# Substitutions in a minibinder designed against a Cryptosporidium RRM domain-containing protein

Target sequence: MSNNSRILYVRQLPYDISSTDLYDIFGRHGTIRQIRRGVGEDTKGTAFVVYDEIEDAKSALKQLSGFQVSGRYLTVLFFNNKSHY

Starting binder sequence (78 residues): MSPEEERAFREFMEGEGGEAARELPREIVVRIFRINFEDLKELGGRPQYKMVDPPPSWTEAERRFMRAADRFLLRRAQ

Structure prediction before any mutation:
């Protein structure tokens, strides 16, 4: 059973990815409220992408799962408030 | 708005939020603050994550207000 969310958890981002690149990649799928990137040792290379609409997040998850950036395949999951991040 | 959100908004606007809200329509101010309040409440204010600069399609006034709201709400959550 899927816990659909308007917030995506993204892993395997290049550590040096720019804010411009993040908006270019994820903004194609809908209007983004904000992006929060990990800045600590345990969280770098991850981000939360917050969409206005759940349908946009669902589209982004489908289209970007396994998308390759700088030789790394992105992992895109729905945010789950019960998960440890 | 919930009572907690309304109280936070009032506190923010009585302080740094009021200055940052200059030149913005009230409906925009309320919308941006609500976005920040709702998103941080859902995400839990995770200190190892920082807001990426707001979208470039926003005006500088809107971006400044969002940054101010983010700082205020993060401090309030600690």
């Amino acid at each position: 059973m899927s816990n659909n969310s308007r917030i995506l958890y993204v892993r395997q981002l290049p550590y040096d990815i720019s804010s411009t690149d993040l908006y270019d990649i994820f903004g194609r799928h809908g209007t983004i409220r904000q992006i929060r990137r990990g800045v600590g040792e345990d969280t770098k290379g991850t981000a939360f992408v917050v969409y206005d609409e759940i349908e946009d997040a669902k589209s982004a998850l489908k289209q970007l799962s396994g998308f390759q950036v700088s030789g790394r395949y992105l992992t895109v999951l729905f945010f789950n408030n019960k998960s440890h991040y | 708005m919930s009572p907690e959100e309304e109280r936070a908004f009032r506190e923010f606007m009585e302080g740094e939020g009021g200055e940052a809200a200059r030149e913005l329509p009230r409906e925009i101010v309320v919308r941006i603050f609500r976005i920040n309040f709702e998103d941080l409440k859902e995400l839990g204010g995770r200190p190892q994550y920082k807001m990426v600069d707001p979208p470039p399609s926003w005006t500088e006034a809107e971006r400044r207000f969002m940054r101010a709201a983010d700082r205020f709400l993060l401090r309030r959550a600690q």

The site covers the target's β-sheet and an adjoining helix. The binder's second helix faces target Arg6, Arg33 and Arg36 and the hydrophobic Ile7, Phe48 and Phe79. A short binder strand pairs with the sheet edge around target Arg37, and the following loop reaches target Tyr23.

All structures and outcomes are computed predictions, untested by experiment. Each step is compared with the parent sequence, the best design up to that point.

## 1. Leu43Asn and Pro54Asn

When Leu43Asn and Pro54Asn are introduced, predicted binding is greatly weakened, and the complex cannot be modelled reliably. In the parent, helical Leu43 rests against target Ile7, Arg36, Phe48 and Phe79, while loop residue Pro54 only grazes target Tyr23. Polar asparagine probably suits the largely hydrophobic patch poorly, although the two effects cannot be separated.

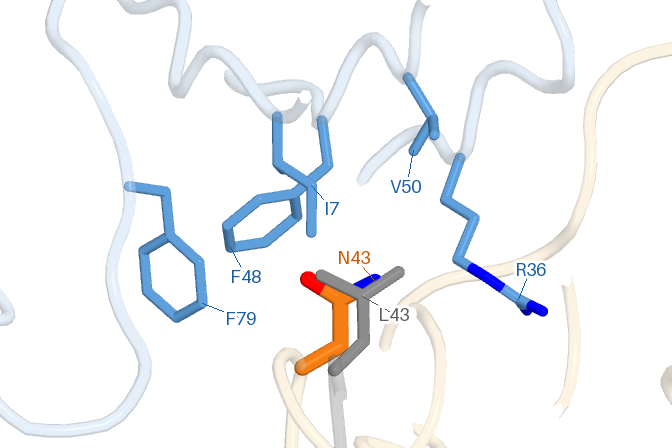
Leu43Asn beside target Ile7, Arg36, Phe48 and Phe79, with the old side chain gray, the new one orange and target residues blue. Throughout, dashed lines are the polar contacts of just the one model drawn; some don't hold up in repeat predictions, and the text doesn't count them.

## 2. Met51Lys

Met51Lys makes the design a much weaker predicted binder. In the strand, Met51 lightly touches target Gln34, Ile35 and Arg36. Lysine lies against Gln34, and binder Asp53 loses its backbone hydrogen bond to target Tyr23. A positive charge near Arg36 may be unfavorable.

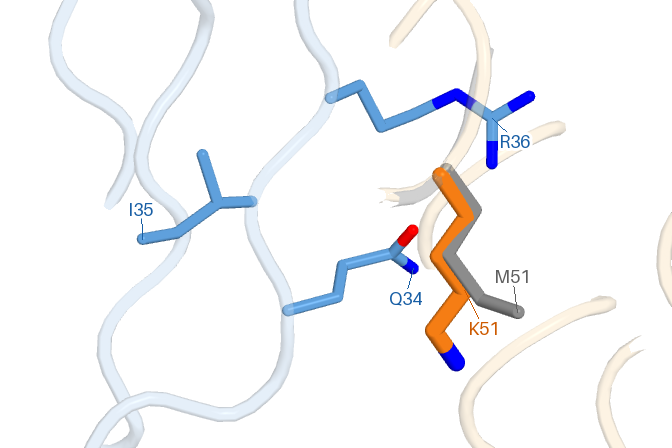
Met51Lys with target Gln34, Ile35 and Arg36.

## 3. Leu40Asp and Lys50Tyr

With Leu40Asp and Lys50Tyr, predicted binding weakens sharply, and no dependable binding mode emerges. Helical Leu40 contacts target Arg36 in the parent, while Lys50 pairs its backbone with target Arg37 and leans on target Val39. Either substitution could be responsible, since aspartate removes hydrophobic surface and tyrosine adds bulk at the strand pairing.

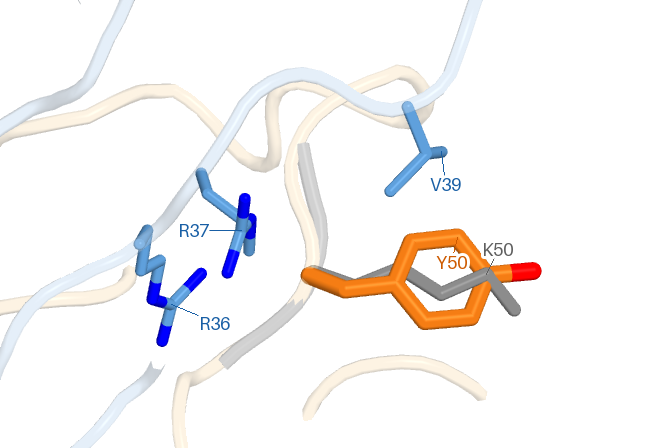
Lys50Tyr with target Arg36, Arg37 and Val39.

## 4. Glu38Tyr and Asp70Glu

The Glu38Tyr/Asp70Glu variant is predicted to bind far more weakly than the parent. In the second helix, tyrosine gives up Glu38's salt bridge to target Arg33 and finds no lasting contact. In the third, Glu70 preserves the bridge to target Arg36. The lost charge pair is the likelier cause, though it is not tested alone.

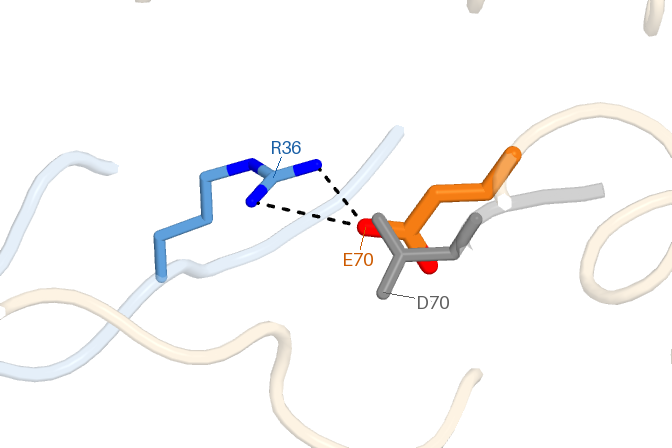
Asp70Glu with target Arg36.

## 5. Leu43Ala and Tyr49Leu

When Leu43Ala and Tyr49Leu enter the parent, predicted binding falls steeply and the binder's placement becomes uncertain. Strand residue Tyr49 lies against target Arg36, Arg37, Gly38, Thr43, Thr46 and Phe48, hydrogen bonding to Thr46. Shrinking both it and Leu43 probably leaves the surface around target Phe48 poorly covered.

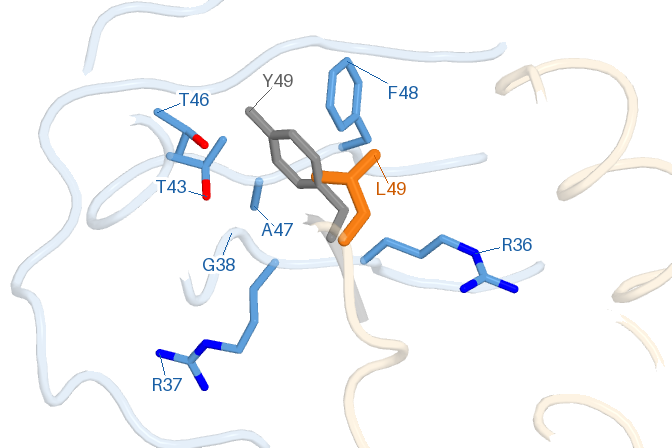
Tyr49Leu with target Arg36 to Gly38, Thr43, Thr46 and Phe48.

## 6. Ile35Val

Ile35Val makes no appreciable difference to predicted binding and is not retained. Both residues rest against target Arg33 from the second helix, so isoleucine's extra carbon appears dispensable.

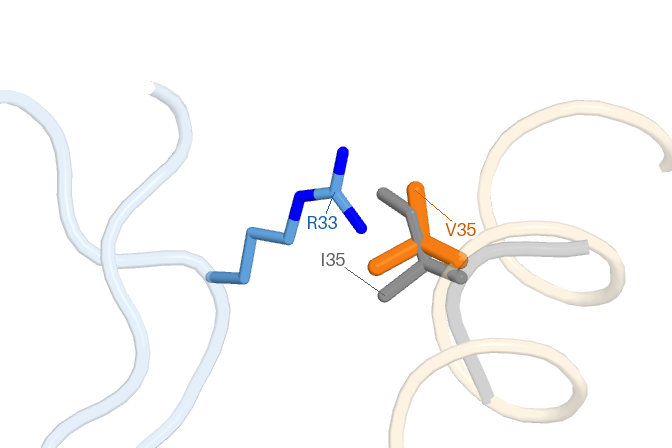
Ile35Val with target Arg33.

## 7. Ile35Asp and Asn36Val

With Ile35Asp and Asn36Val, predicted binding improves, and this variant becomes the parent. Asp35 keeps the contact with target Arg33 and adds a salt bridge to it, despite approaching the like-charged target Asp52. Neighboring binder position 36 makes no persistent target contact before or after. The salt bridge is a plausible explanation, but valine may also contribute.

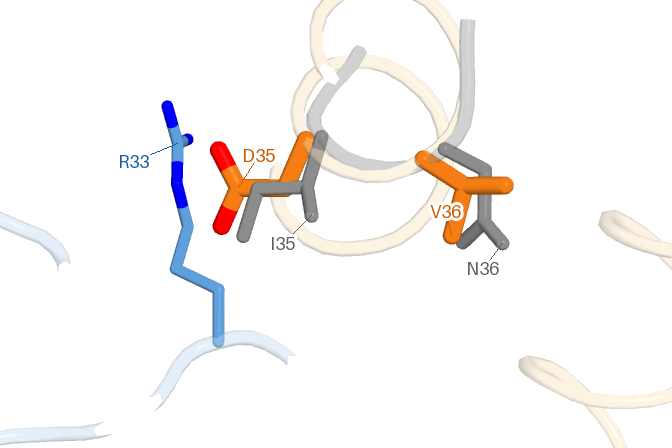
Ile35Asp and Asn36Val with target Arg33.

## 8. Tyr49Phe

The Tyr49Phe variant is predicted to bind about as well as the parent, which stays unchanged. Phenylalanine loses the hydrogen bond to target Thr46, keeps the ring's packing and also touches target Tyr85. The ring thus seems to matter more than the hydroxyl.

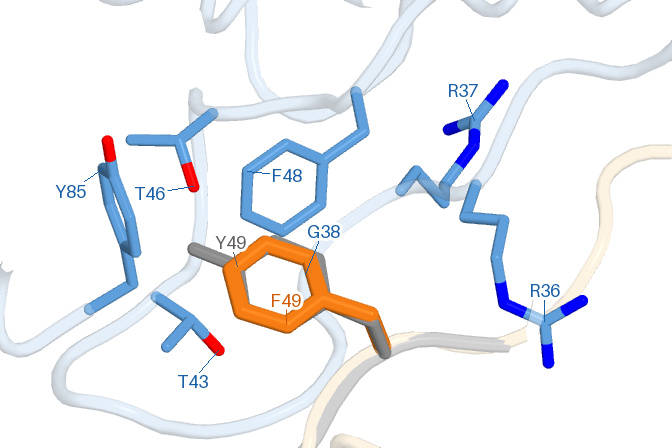
Tyr49Phe with target Arg36 to Gly38, Thr46, Phe48 and Tyr85.

## 9. Tyr49Phe, Lys50Arg and Asp53Glu

When Tyr49Phe, Lys50Arg and Asp53Glu are combined, predicted binding is essentially unchanged, and none is adopted here. Phe49 behaves as in step 8. Arg50 still pairs with target Arg37 and touches target Val39, and Glu53 keeps the loop's backbone hydrogen bond to target Tyr23. Backbone bonds can readily survive such conservative exchanges.

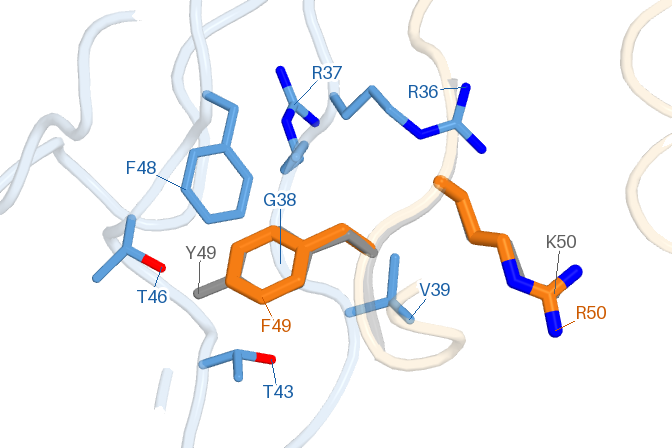
Tyr49Phe and Lys50Arg with target Arg36 to Val39, Thr46 and Phe48.

## 10. Arg63Lys

Arg63Lys makes the design a better predicted binder and is carried forward. This third-helix position has no stable target contact with either residue, so the contacts do not explain the gain.

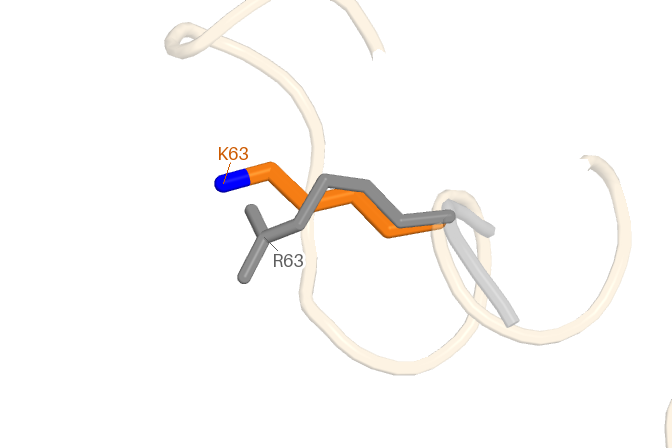
Arg63Lys, with no target residue near enough to be drawn.

## 11. Leu43Trp, Tyr49Phe and Trp58Leu

With Leu43Trp, Tyr49Phe and Trp58Leu, predicted binding improves, and all three join the parent. Trp43 contacts target Arg36 and Phe48 but gives up Ile7 and Phe79. Phe49 exchanges target Thr46 for Tyr85 and gains a backbone hydrogen bond to Arg36. Loop position 58 has no sustained target contact either way.

Nearby, binder Arg46 gains hydrogen bonds to the backbone of target Asn81 and Ser83, and binder Gln48 gains one to target Thr43. Tyr49Phe alone was neutral in an earlier parent, so the benefit probably involves the other substitutions or their combination.

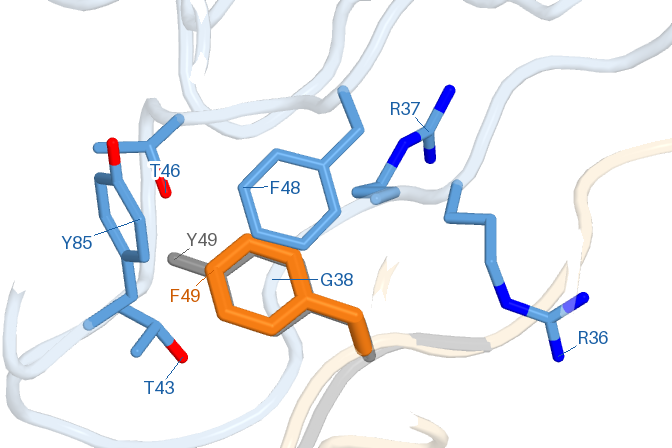
Tyr49Phe with target Arg36 to Gly38, Thr43, Phe48 and Tyr85.

## 12. Asp39Gln

The Asp39Gln variant is a far weaker predicted binder than the parent. From the second helix, Asp39 forms salt bridges with target Arg6 and Arg33 and a hydrogen bond with target Gln34. Neutral glutamine loses these, merely resting against target Gln34 and Val50, and binder Glu42 also loses its bridge to Arg6. Negative charge appears important between these arginines.

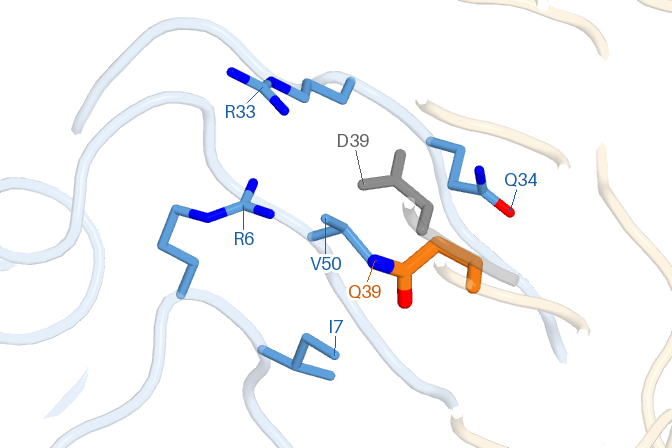
Asp39Gln with target Arg6, Arg33, Gln34 and Val50.

## 13. Asp70Ser

When Asp70Ser is introduced, predicted binding is greatly weakened. The salt bridge to target Arg36 becomes a hydrogen bond, and the bonds that binder Arg46 and Gln48 gained in step 11 disappear. A neutral hydroxyl seems an inadequate replacement for the carboxylate.

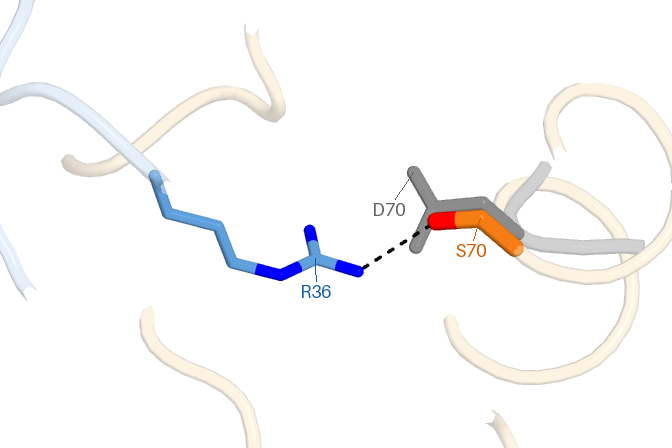
Asp70Ser with target Arg36.

## 14. Glu42Met and Val52Leu

Glu42Met and Val52Leu together make the design a much poorer predicted binder. Helical Met42 still touches target Ile7 but cannot keep the salt bridge to target Arg6. Loop residue Leu52 retains backbone pairing with target Ile35, while trading target Tyr23 for Leu22 and Arg37. Binder Arg46 also loses its bonds to target Asn81 and Ser83. The lost charge, the larger residue at 52 or both may be responsible.

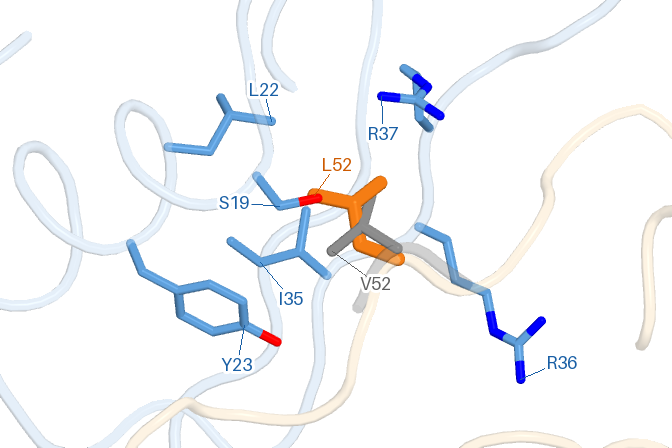
Val52Leu with target Ser19, Leu22, Tyr23, Ile35 and Arg37.

## 15. Gln48Leu and Asp53Glu

With Gln48Leu and Asp53Glu, predicted binding weakens greatly. Just before the strand, Leu48 keeps backbone bonds to target Val39 and Thr43 but has no polar side chain to offer Thr43. Glu53 still bonds to target Tyr23 but loses the contact Asp53 now makes with target Ser19. Binder Arg46 again releases target Asn81 and Ser83. Asp53Glu was tolerated in step 9, which points toward Gln48Leu, although the parent has since changed.

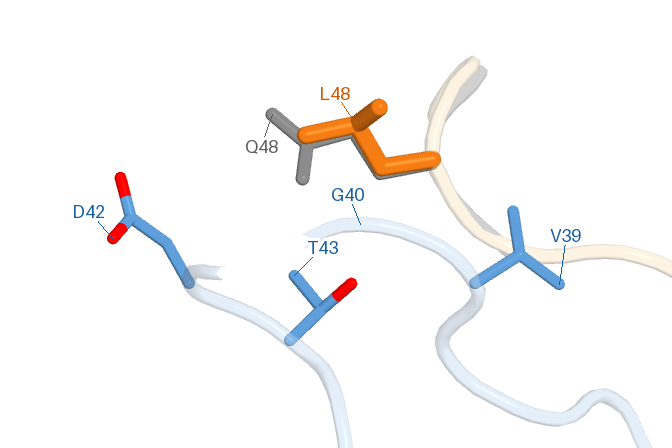
Gln48Leu with target Val39, Gly40, Asp42 and Thr43.

## 16. Glu42Lys, Lys50Gly and Asp53Tyr

The Glu42Lys/Lys50Gly/Asp53Tyr variant is predicted to bind far worse than the parent and yields no trustworthy complex. Lysine reverses the charge facing target Arg6, glycine may loosen the strand paired with target Arg37, and tyrosine adds bulk near target Ser19 and Tyr23. Their individual effects are unresolved.

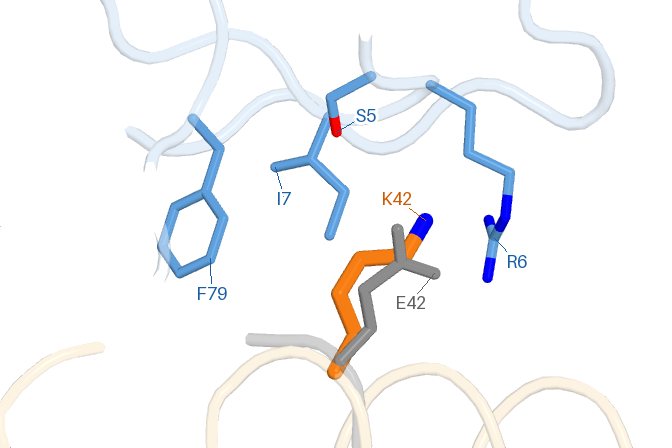
Glu42Lys, laid onto the parent's pose, with target Ser5, Arg6, Ile7 and Phe79.

## The resulting design

The best design is the step 11 variant, carrying Ile35Asp, Asn36Val, Leu43Trp, Tyr49Phe, Trp58Leu and Arg63Lys. It is predicted to bind far better than the starting sequence, with a confidently modelled interface.

Final binder sequence: MSPEEERAFREFMEGEGGEAARELPREIVVRIFRDVFEDLKEWGGRPQFKMVDPPPSLTEAEKRFMRAADRFLLRRAQ

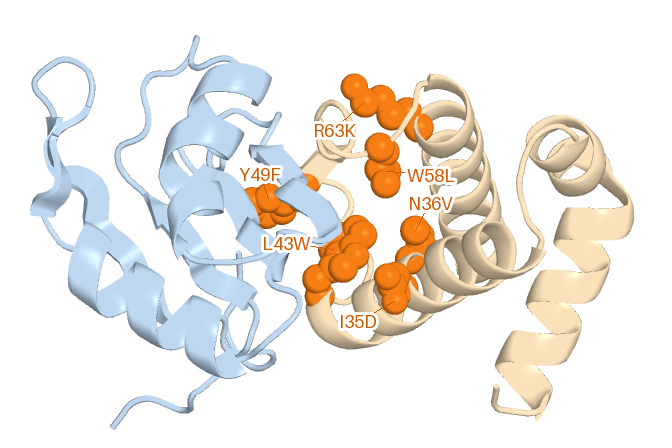
The final complex, with the target pale blue, the binder pale orange and side chains that differ from the start as orange spheres.

## What the target asks of a binder

The predictions favor acidic residues facing the target's arginines: binder Asp35 at Arg33, Asp39 between Arg6 and Arg33, Glu42 at Arg6 and Asp70 at Arg36. Single substitutions support this for positions 39 and 70, whereas the evidence for 35 and 42 comes from combinations.

Around target Phe48, they favor a large hydrophobic residue at binder position 43 (leucine or tryptophan) and an aromatic ring at 49 (tyrosine or phenylalanine). Binder residues 48, 50 and 52 pair their backbones with target Val39, Arg37 and Ile35, and the best design fills them with glutamine, lysine and valine. Binder Arg46 holds the target's C-terminal segment, while binder Asp53, Pro55 and Pro56 meet target Tyr23.

The clearest predicted liabilities are neutralizing binder Asp39 or Asp70 and placing lysine at 51. Less certainly, the predictions argue against small or polar residues at 43, a nonaromatic residue at 49, leucine at 48 and removal of the charge at 38 or 42.